The binder covered a mixed helix-and-strand surface of an antibiotic biosynthesis monooxygenase from Gammaproteobacteria. Its second strand paired with the target's last strand, its second helix lay against a neighbouring helix and loop, and its C-terminus reached into a hydrophobic pocket.

Target sequence: MNDTMQHHHVTLIPRGNKVTETYELLLQCAKQVSLKKNENGPISWCASYDENKKHFFVDALFPSQEAVEFHQKNLKPILENASELITAPPETIVRHVFSTAP

Starting minibinder, 91 residues: GKVTFENLKANDLGEMSKFKHSFINNGKIVYVRIEGKKLILENADSLDFEIDFKGKTYKIKSAKDFYKTLVDIIKKDGPRAIIDLFLILFL

A model of the two together, with the target as the first chain:
């Protein structure tokens, strides 16, 4: 009952010489999310880039906390050695979702 | 409430002075900030989760447990390991 859909907005700031590699990491993550789409994980997972800020963003919708936990395990092997690509830990803003449309 | 822990030794995380996270635990949004050597948590009075990182499992039942986990990871694996941890937990 208390487990509602969640929106996660994540910001990654690549190191100046690592923009391409950070892009490629996020493509790899997207492929892995897609591979597990019929098992569990987010309803949607999108990566985007703001050229002016030099920031990557991930916006994802999860149907439950269980789906969030599945996603963490799914991406862990890809992400566990990626710290050299970004300047600081990613920032995450999480919200409860009260409404969606297609 | 807000809880602050001092002396988080994250010397190479200068960009973290404006670092913010949030996540959901027990239906509440928990807010995490790292400002220099300070760890600041809001709504973290009833945490209940695990962190599996580099072969070790940390059980987090309190804000203090979360702080001690970060301290242990920094001590064993260096401050940049916090970046790896947060990527795994939040991306």
């Amino acid at each position: 009952m208390n487990d509602t859909m969640q929106h996660h907005h994540v910001t990654l700031i690549p190191r100046g010489n690592k923009v391409t590699e950070t892009y490629e990491l996020l493509l790899q993550c997207a492929k892995q999310v897609s591979l597990k789409k019929n098992e569990n994980g987010p309803i949607s997972w999108c990566a985007s880039y703001d050229e002016n800020k030099k920031h990557f963003f991930v916006d994802a919708l999860f149907p439950s906390q269980e789906a969030v936990e599945f996603h963490q395990k799914n991406l862990k092997p890809i992400l566990e050695n990626a710290s050299e690509l970004i300047t600081a830990p990613p920032e995450t803003i999480v919200r409860h979702v009260f409404s969606t449309a297609p | 409430g807000k809880v602050t822990f001092e002396n988080l030794k994250a010397n190479d995380l200068g960009e973290m002075s404006k670092f913010k996270h949030s996540f959901i635990n027990n239906g509440k949004i928990v807010y995490v900030r790292i400002e220099g050597k300070k760890l600041i948590l809001e709504n973290a009075d009833s945490l209940d989760f695990e962190i599996d990182f580099k072969g070790k499992t940390y059980k987090i039942k309190s804000a203090k447990d979360f702080y001690k986990t970060l301290v242990d990871i920094i001590k064993k694996d260096g401050p940049r390991a916090i970046i790896d941890l947060f990527l795994i937990l939040f991306l």

All structures and effects on binding were computed rather than measured, and they may be mistaken. A script chose the replacements and applied them to the baseline, meaning the best design so far. Replaced residues always belong to the binder.

## Design 1

S22->D changed a strand residue that hydrogen-bonded to the backbone of target T92 and V94. Computed binding stayed about level, and the baseline was kept. D22 retained the main-chain pairing with T92 and rested against target I93 and V94. Such pairing needs no particular side chain, which may explain the tolerance.

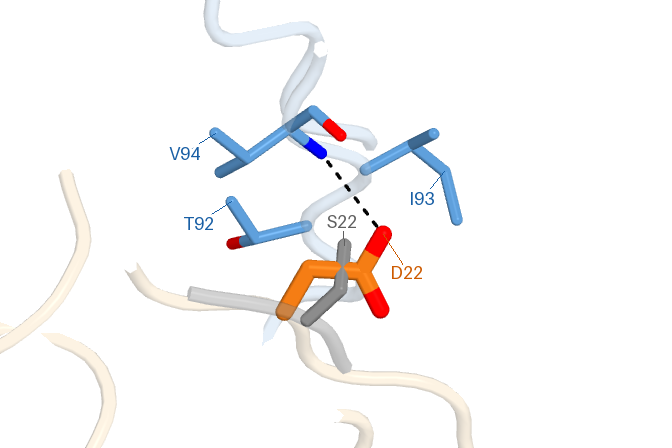
S22->D beside target T92, I93 and V94, with the old side chain gray, the new one orange and target residues blue. These views use one predicted model apiece and draw its polar contacts as dashes; only those that persist from model to model count as bonds in the text.

## Design 2

L87->S shortened a helix residue that lay against target A82, I86 and P90. Computed binding went up, and this became the baseline. S87 kept only P90, while binder D84 gained contact with target N81. The smaller side chain may have let the helix settle more comfortably, though the contacts alone did not explain the gain.

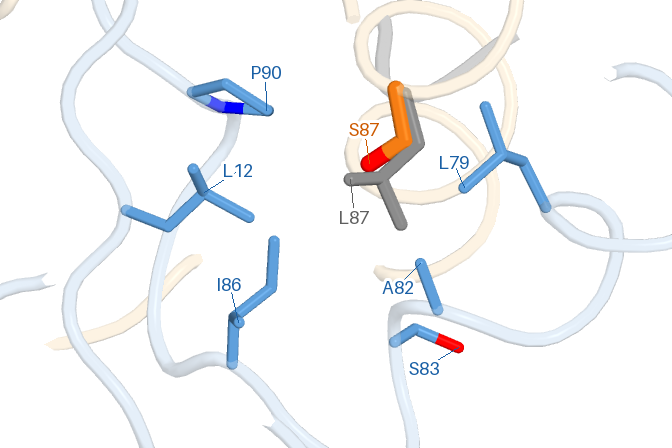
L87->S among target A82, I86 and P90.

## Design 3

In H21->K + G27->L, the histidine had touched target P89 and P90 and bonded to the P90 backbone, while the loop glycine's backbone had bonded to target H96. The predicted loss was large. K21 found no stable partner, and L27 only grazed target N2 and H96. Either lost attachment could have been responsible.

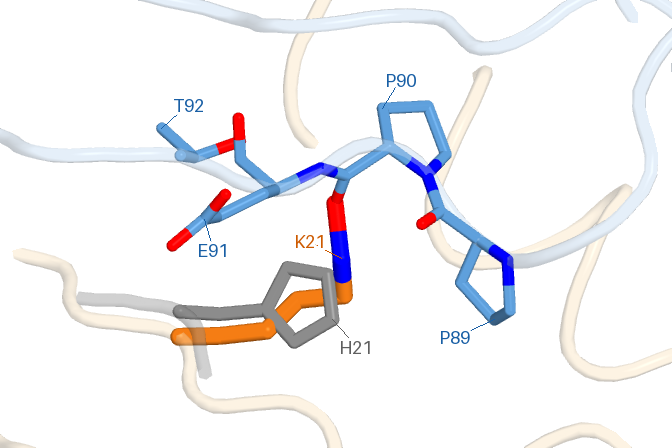
H21->K near target P89, P90, E91 and T92.

## Design 4

S22->W + R80->T replaced the serine paired with target T92 and a helix arginine that bonded to the target S83 backbone, close to the like-charged target R15. This was a poorer predicted binder. W22 kept the pairing but lost serine's other hydrogen bonds, and T80 hardly reached S83. Both losses may have contributed.

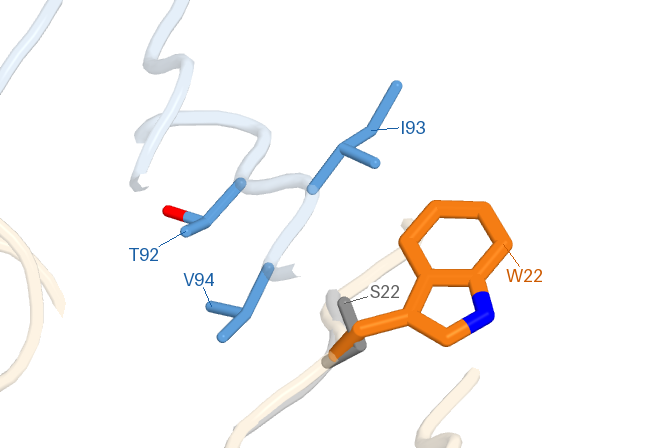
S22->W beside target T92, I93 and V94.

## Design 5

I24->Y + F90->T altered a strand residue resting on target Q6, V94 and H96 and a helix residue on target T92. The pair was predicted to be harmless but was not adopted. Both kept their partners, with Y24 adding target T4 and T90 adding target V10. Binder H21 lost its contacts, perhaps offsetting these additions.

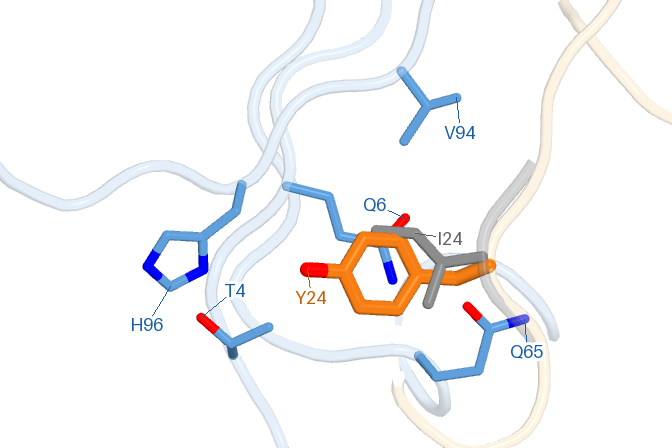
I24->Y near target T4, Q6, V94 and H96.

## Design 6

H21->Q + I83->N changed the histidine on target P89 and P90 and a helix isoleucine against target S83, I86, A88 and P89. The design was inferior by the score. Q21 hydrogen-bonded to target P90 and T92, and N83 kept its neighbours while bonding to the I86 backbone. Burying an amide in that largely nonpolar patch may have cost more than the bonds returned.

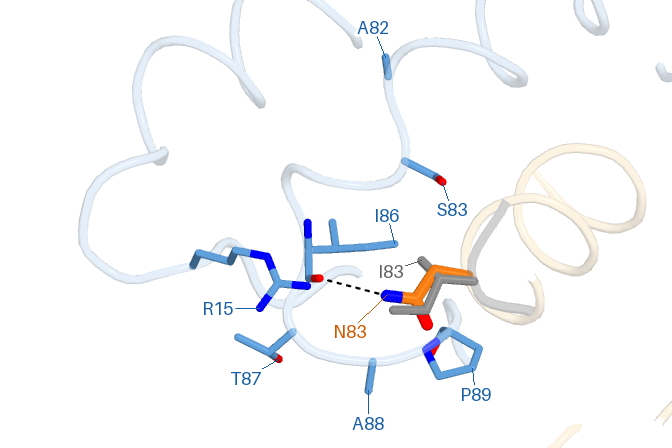
I83->N among target S83, I86, A88 and P89.

## Design 7

F19->W + K20->R enlarged adjacent strand residues that touched target P89 and E91, respectively. Predicted binding changed little, and the baseline stood. W19 left P89 and only brushed E91, whereas R20 paired main chain to main chain with target T92. Loss and gain possibly cancelled.

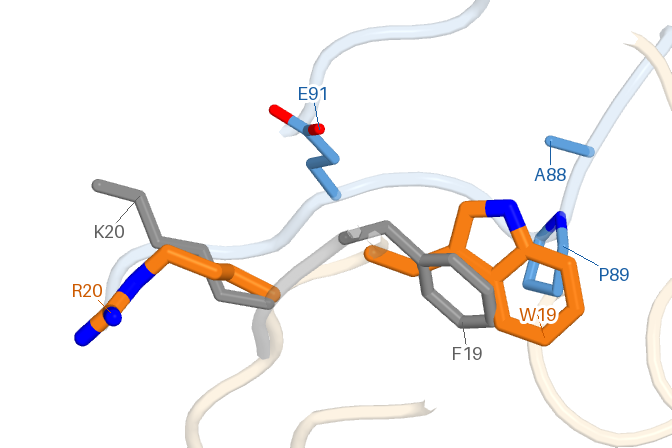
F19->W + K20->R near target A88, P89 and E91.

## Design 8

L13->I + M16->K fell in a loop, where the leucine touched target P89 and the methionine skimmed target A88 and P89. A predicted gain followed, and both were carried forward. I13 stayed on P89, K16 formed a salt bridge with target E91, and binder E15 paired with the target T87 backbone. The new charge pair was a plausible cause, although neither replacement was tested alone.

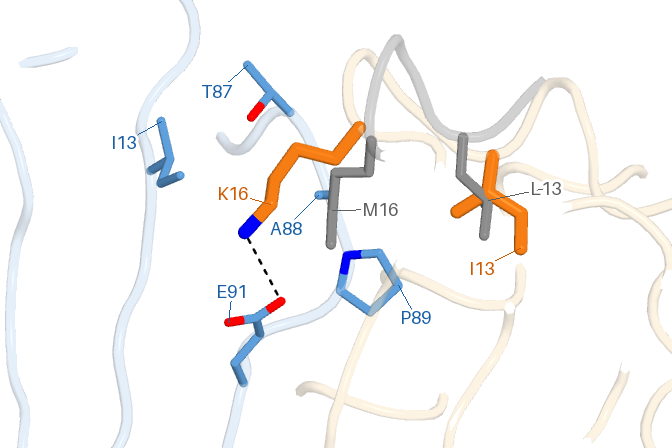
L13->I + M16->K near target T87, A88, P89 and E91.

## Design 9

N11->K + H21->N replaced a loop residue with no lasting target contact and the histidine lying along target P89, P90 and E91. The design was superior by the score and became the baseline. K11 likewise had no partner, while N21 kept the P90 backbone bond and added hydrogen bonds to target T92. A short amide may suit this strand edge, but glutamine had bonded similarly in design 6, and K11 could have contributed.

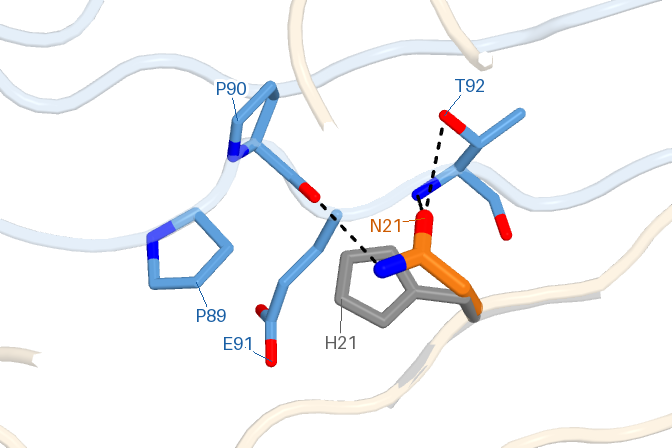
H21->N beside target P89, P90, E91 and T92.

## Design 10

E15->D + R80->Y changed two neighbours of target R15: the glutamate formed a salt bridge with it and paired with target T87, while the arginine placed a like charge nearby. Computed binding went down. D15 kept the same interactions, and Y80 made only glancing contact with target R15 and S83. Removing an apparent repulsion might have been expected to help, so the contacts left the loss unexplained.

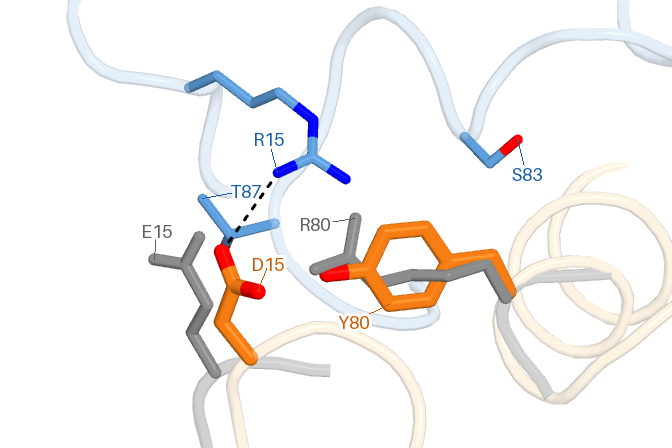
E15->D + R80->Y near target R15, S83 and T87.

## Design 11

F23->Y + L91->A altered a strand residue grazing target V94 and the terminal leucine, which sat among target V10, L12, V58, L79 and P90. Computed binding fell sharply. Y23 still grazed V94, but A91 scarcely met the pocket walls and lost the leucine's backbone bonds to target W45 and H71. The emptied pocket was the likelier cause.

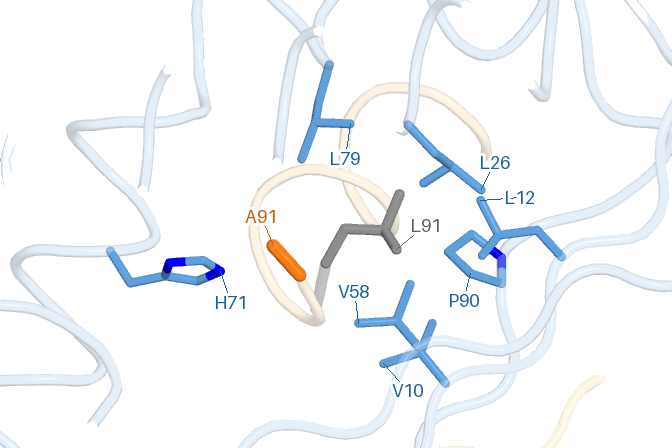
L91->A among target V10, L12, V58, H71 and L79.

## Design 12

In F53->Y + R80->N, the strand phenylalanine had lightly touched target K76, and the arginine had been near target R15. The pair was predicted to be harmful. Y53 stayed marginal, and N80 only brushed target R15 and S83. Together with designs 4 and 10, this suggested a role for R80 that its contacts did not reveal.

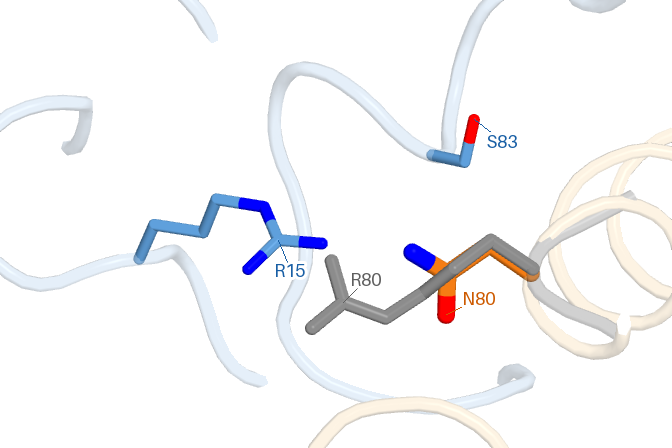
R80->N near target R15 and S83.

## Design 13

I29->L + D84->N changed a strand residue on target H96 and a helix aspartate that touched target E80 and N81 and hydrogen-bonded to target A82 and S83. The score was much the same, and neither was retained. L29 shifted to target V94, and N84 preserved the bonds to A82 and S83. Shape and hydrogen bonding may therefore have mattered more than charge at position 84.

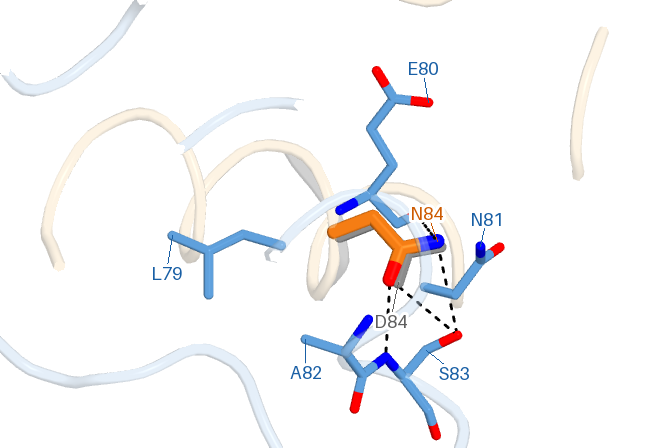
D84->N beside target E80, N81, A82 and S83.

## Design 14

F23->M replaced the strand phenylalanine at the fringe of target V94. The result was a predicted loss. M23 made the same faint contact, so the interface offered no explanation; the ring may have supported the binder's own fold.

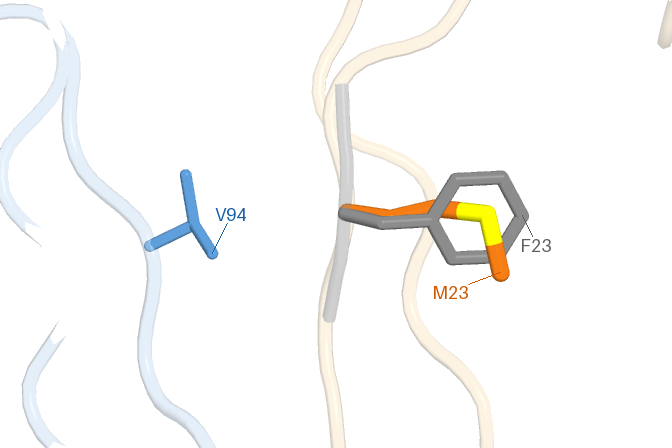
F23->M near target V94.

## Design 15

D84->E + L91->I lengthened the aspartate bonded to target A82 and S83 and reshaped the leucine in the target pocket. This gave a poorer predicted binder. Binder E84 lost those hydrogen bonds and touched only target E80, while I91 lost target V10 and V58 but kept its backbone bonds. Glutamate's extra methylene probably displaced the carboxylate, and looser pocket packing may have added to the cost.

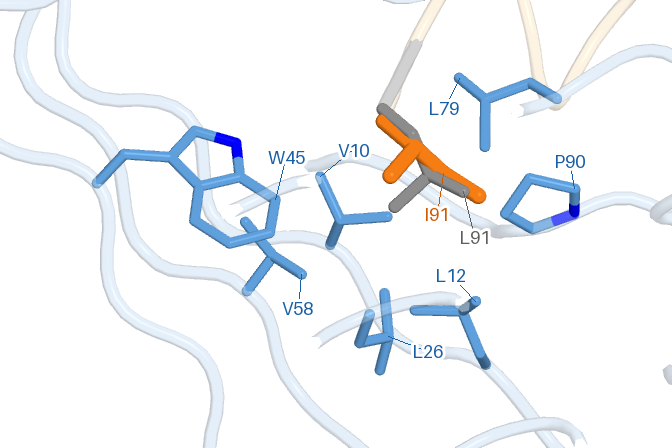
L91->I among target V10, L12, W45, V58 and L79.

## Design 16

I29->L + L91->F changed the isoleucine on target H96 and, again, the pocket leucine. Computed binding dropped. L29 moved to target V94. F91 reached target L26 and L75 but gave up the backbone bonds to target W45 and H71. Since I29->L had been tolerated in design 13, the ring was probably too bulky for the terminus to keep those bonds.

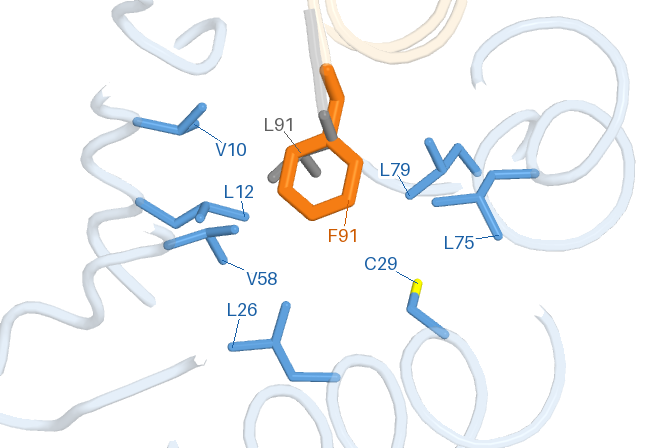
L91->F among target V10, L12, L26, V58, L75 and L79.

## Design 17

K18->T + T57->K replaced two strand residues, the first just reaching target E91 and the second lacking any stable target contact. The pair was predicted to be helpful and entered the baseline. Neither new residue gained a partner, but binder D52 formed a salt bridge with target K76. The benefit was presumably indirect and could not be assigned to either replacement.

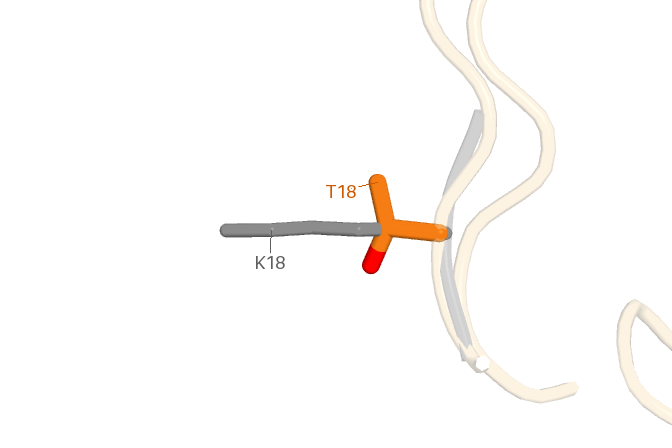
K18->T, with no target residue close enough to be drawn.

## Design 18

I24->N + L91->I altered the isoleucine against target Q6, V94 and H96 along with the pocket leucine. Computed binding held about steady, leaving the baseline in place. N24 hydrogen-bonded to target Q65 and H96, and I91 again lost target V10 and V58. Either the new bonds compensated, or I91 cost little and D84->E had driven the loss in design 15.

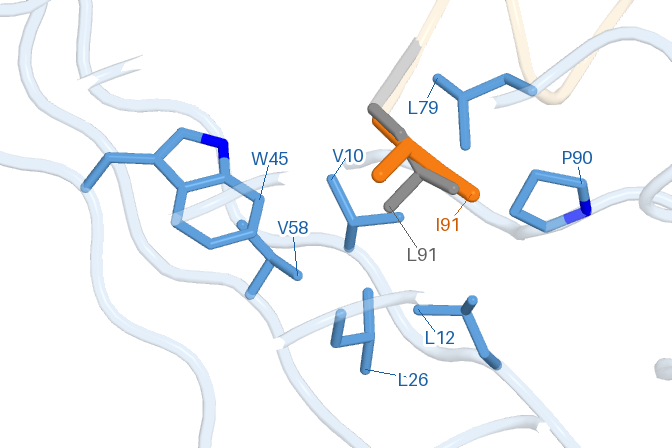
L91->I near target V10, L12, V58, L79 and P90.

## Final design and target preferences

Design 17 was the best overall and a far better predicted binder than the start. It carried N11->K + L13->I + M16->K + K18->T + H21->N + T57->K + L87->S.

Final sequence: GKVTFENLKAKDIGEKSTFKNSFINNGKIVYVRIEGKKLILENADSLDFEIDFKGKKYKIKSAKDFYKTLVDIIKKDGPRAIIDLFSILFL

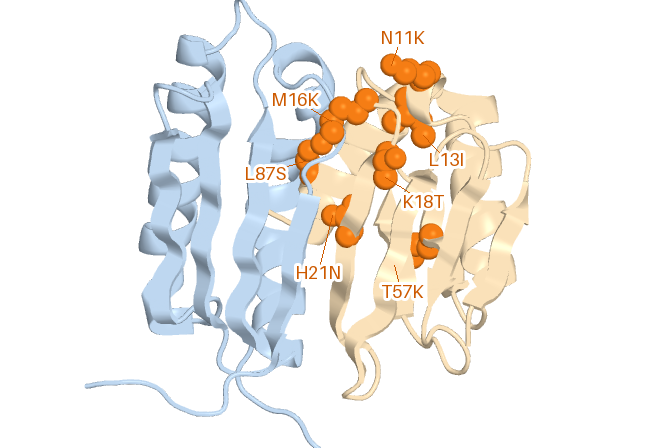
The final complex, with the target pale blue, the binder pale orange and side chains that differ from the start as orange spheres.

The predictions favored a medium-sized aliphatic residue, preferably leucine, at binder position 91, filling the pocket while its backbone bonded to target W45 and H71. Along the binder helix they favored a small serine at 87, a nonpolar isoleucine at 83, and aspartate or asparagine at 84 to bond with target A82 and S83.

Along the binder strand, the preferred arrangement paired position 22 with target T92 and placed a short amide at 21, while 24 accepted varied side chains. Salt bridges from binder E15, K16 and D52 to target R15, E91 and K76, respectively, completed the modelled interface.

Binder choices to avoid were alanine or phenylalanine at 91, glutamate at 84, asparagine at 83, methionine at 23, H21->K + G27->L, and loss of R80. Of these, only F23->M was tested alone, so the other cautions rest on paired replacements.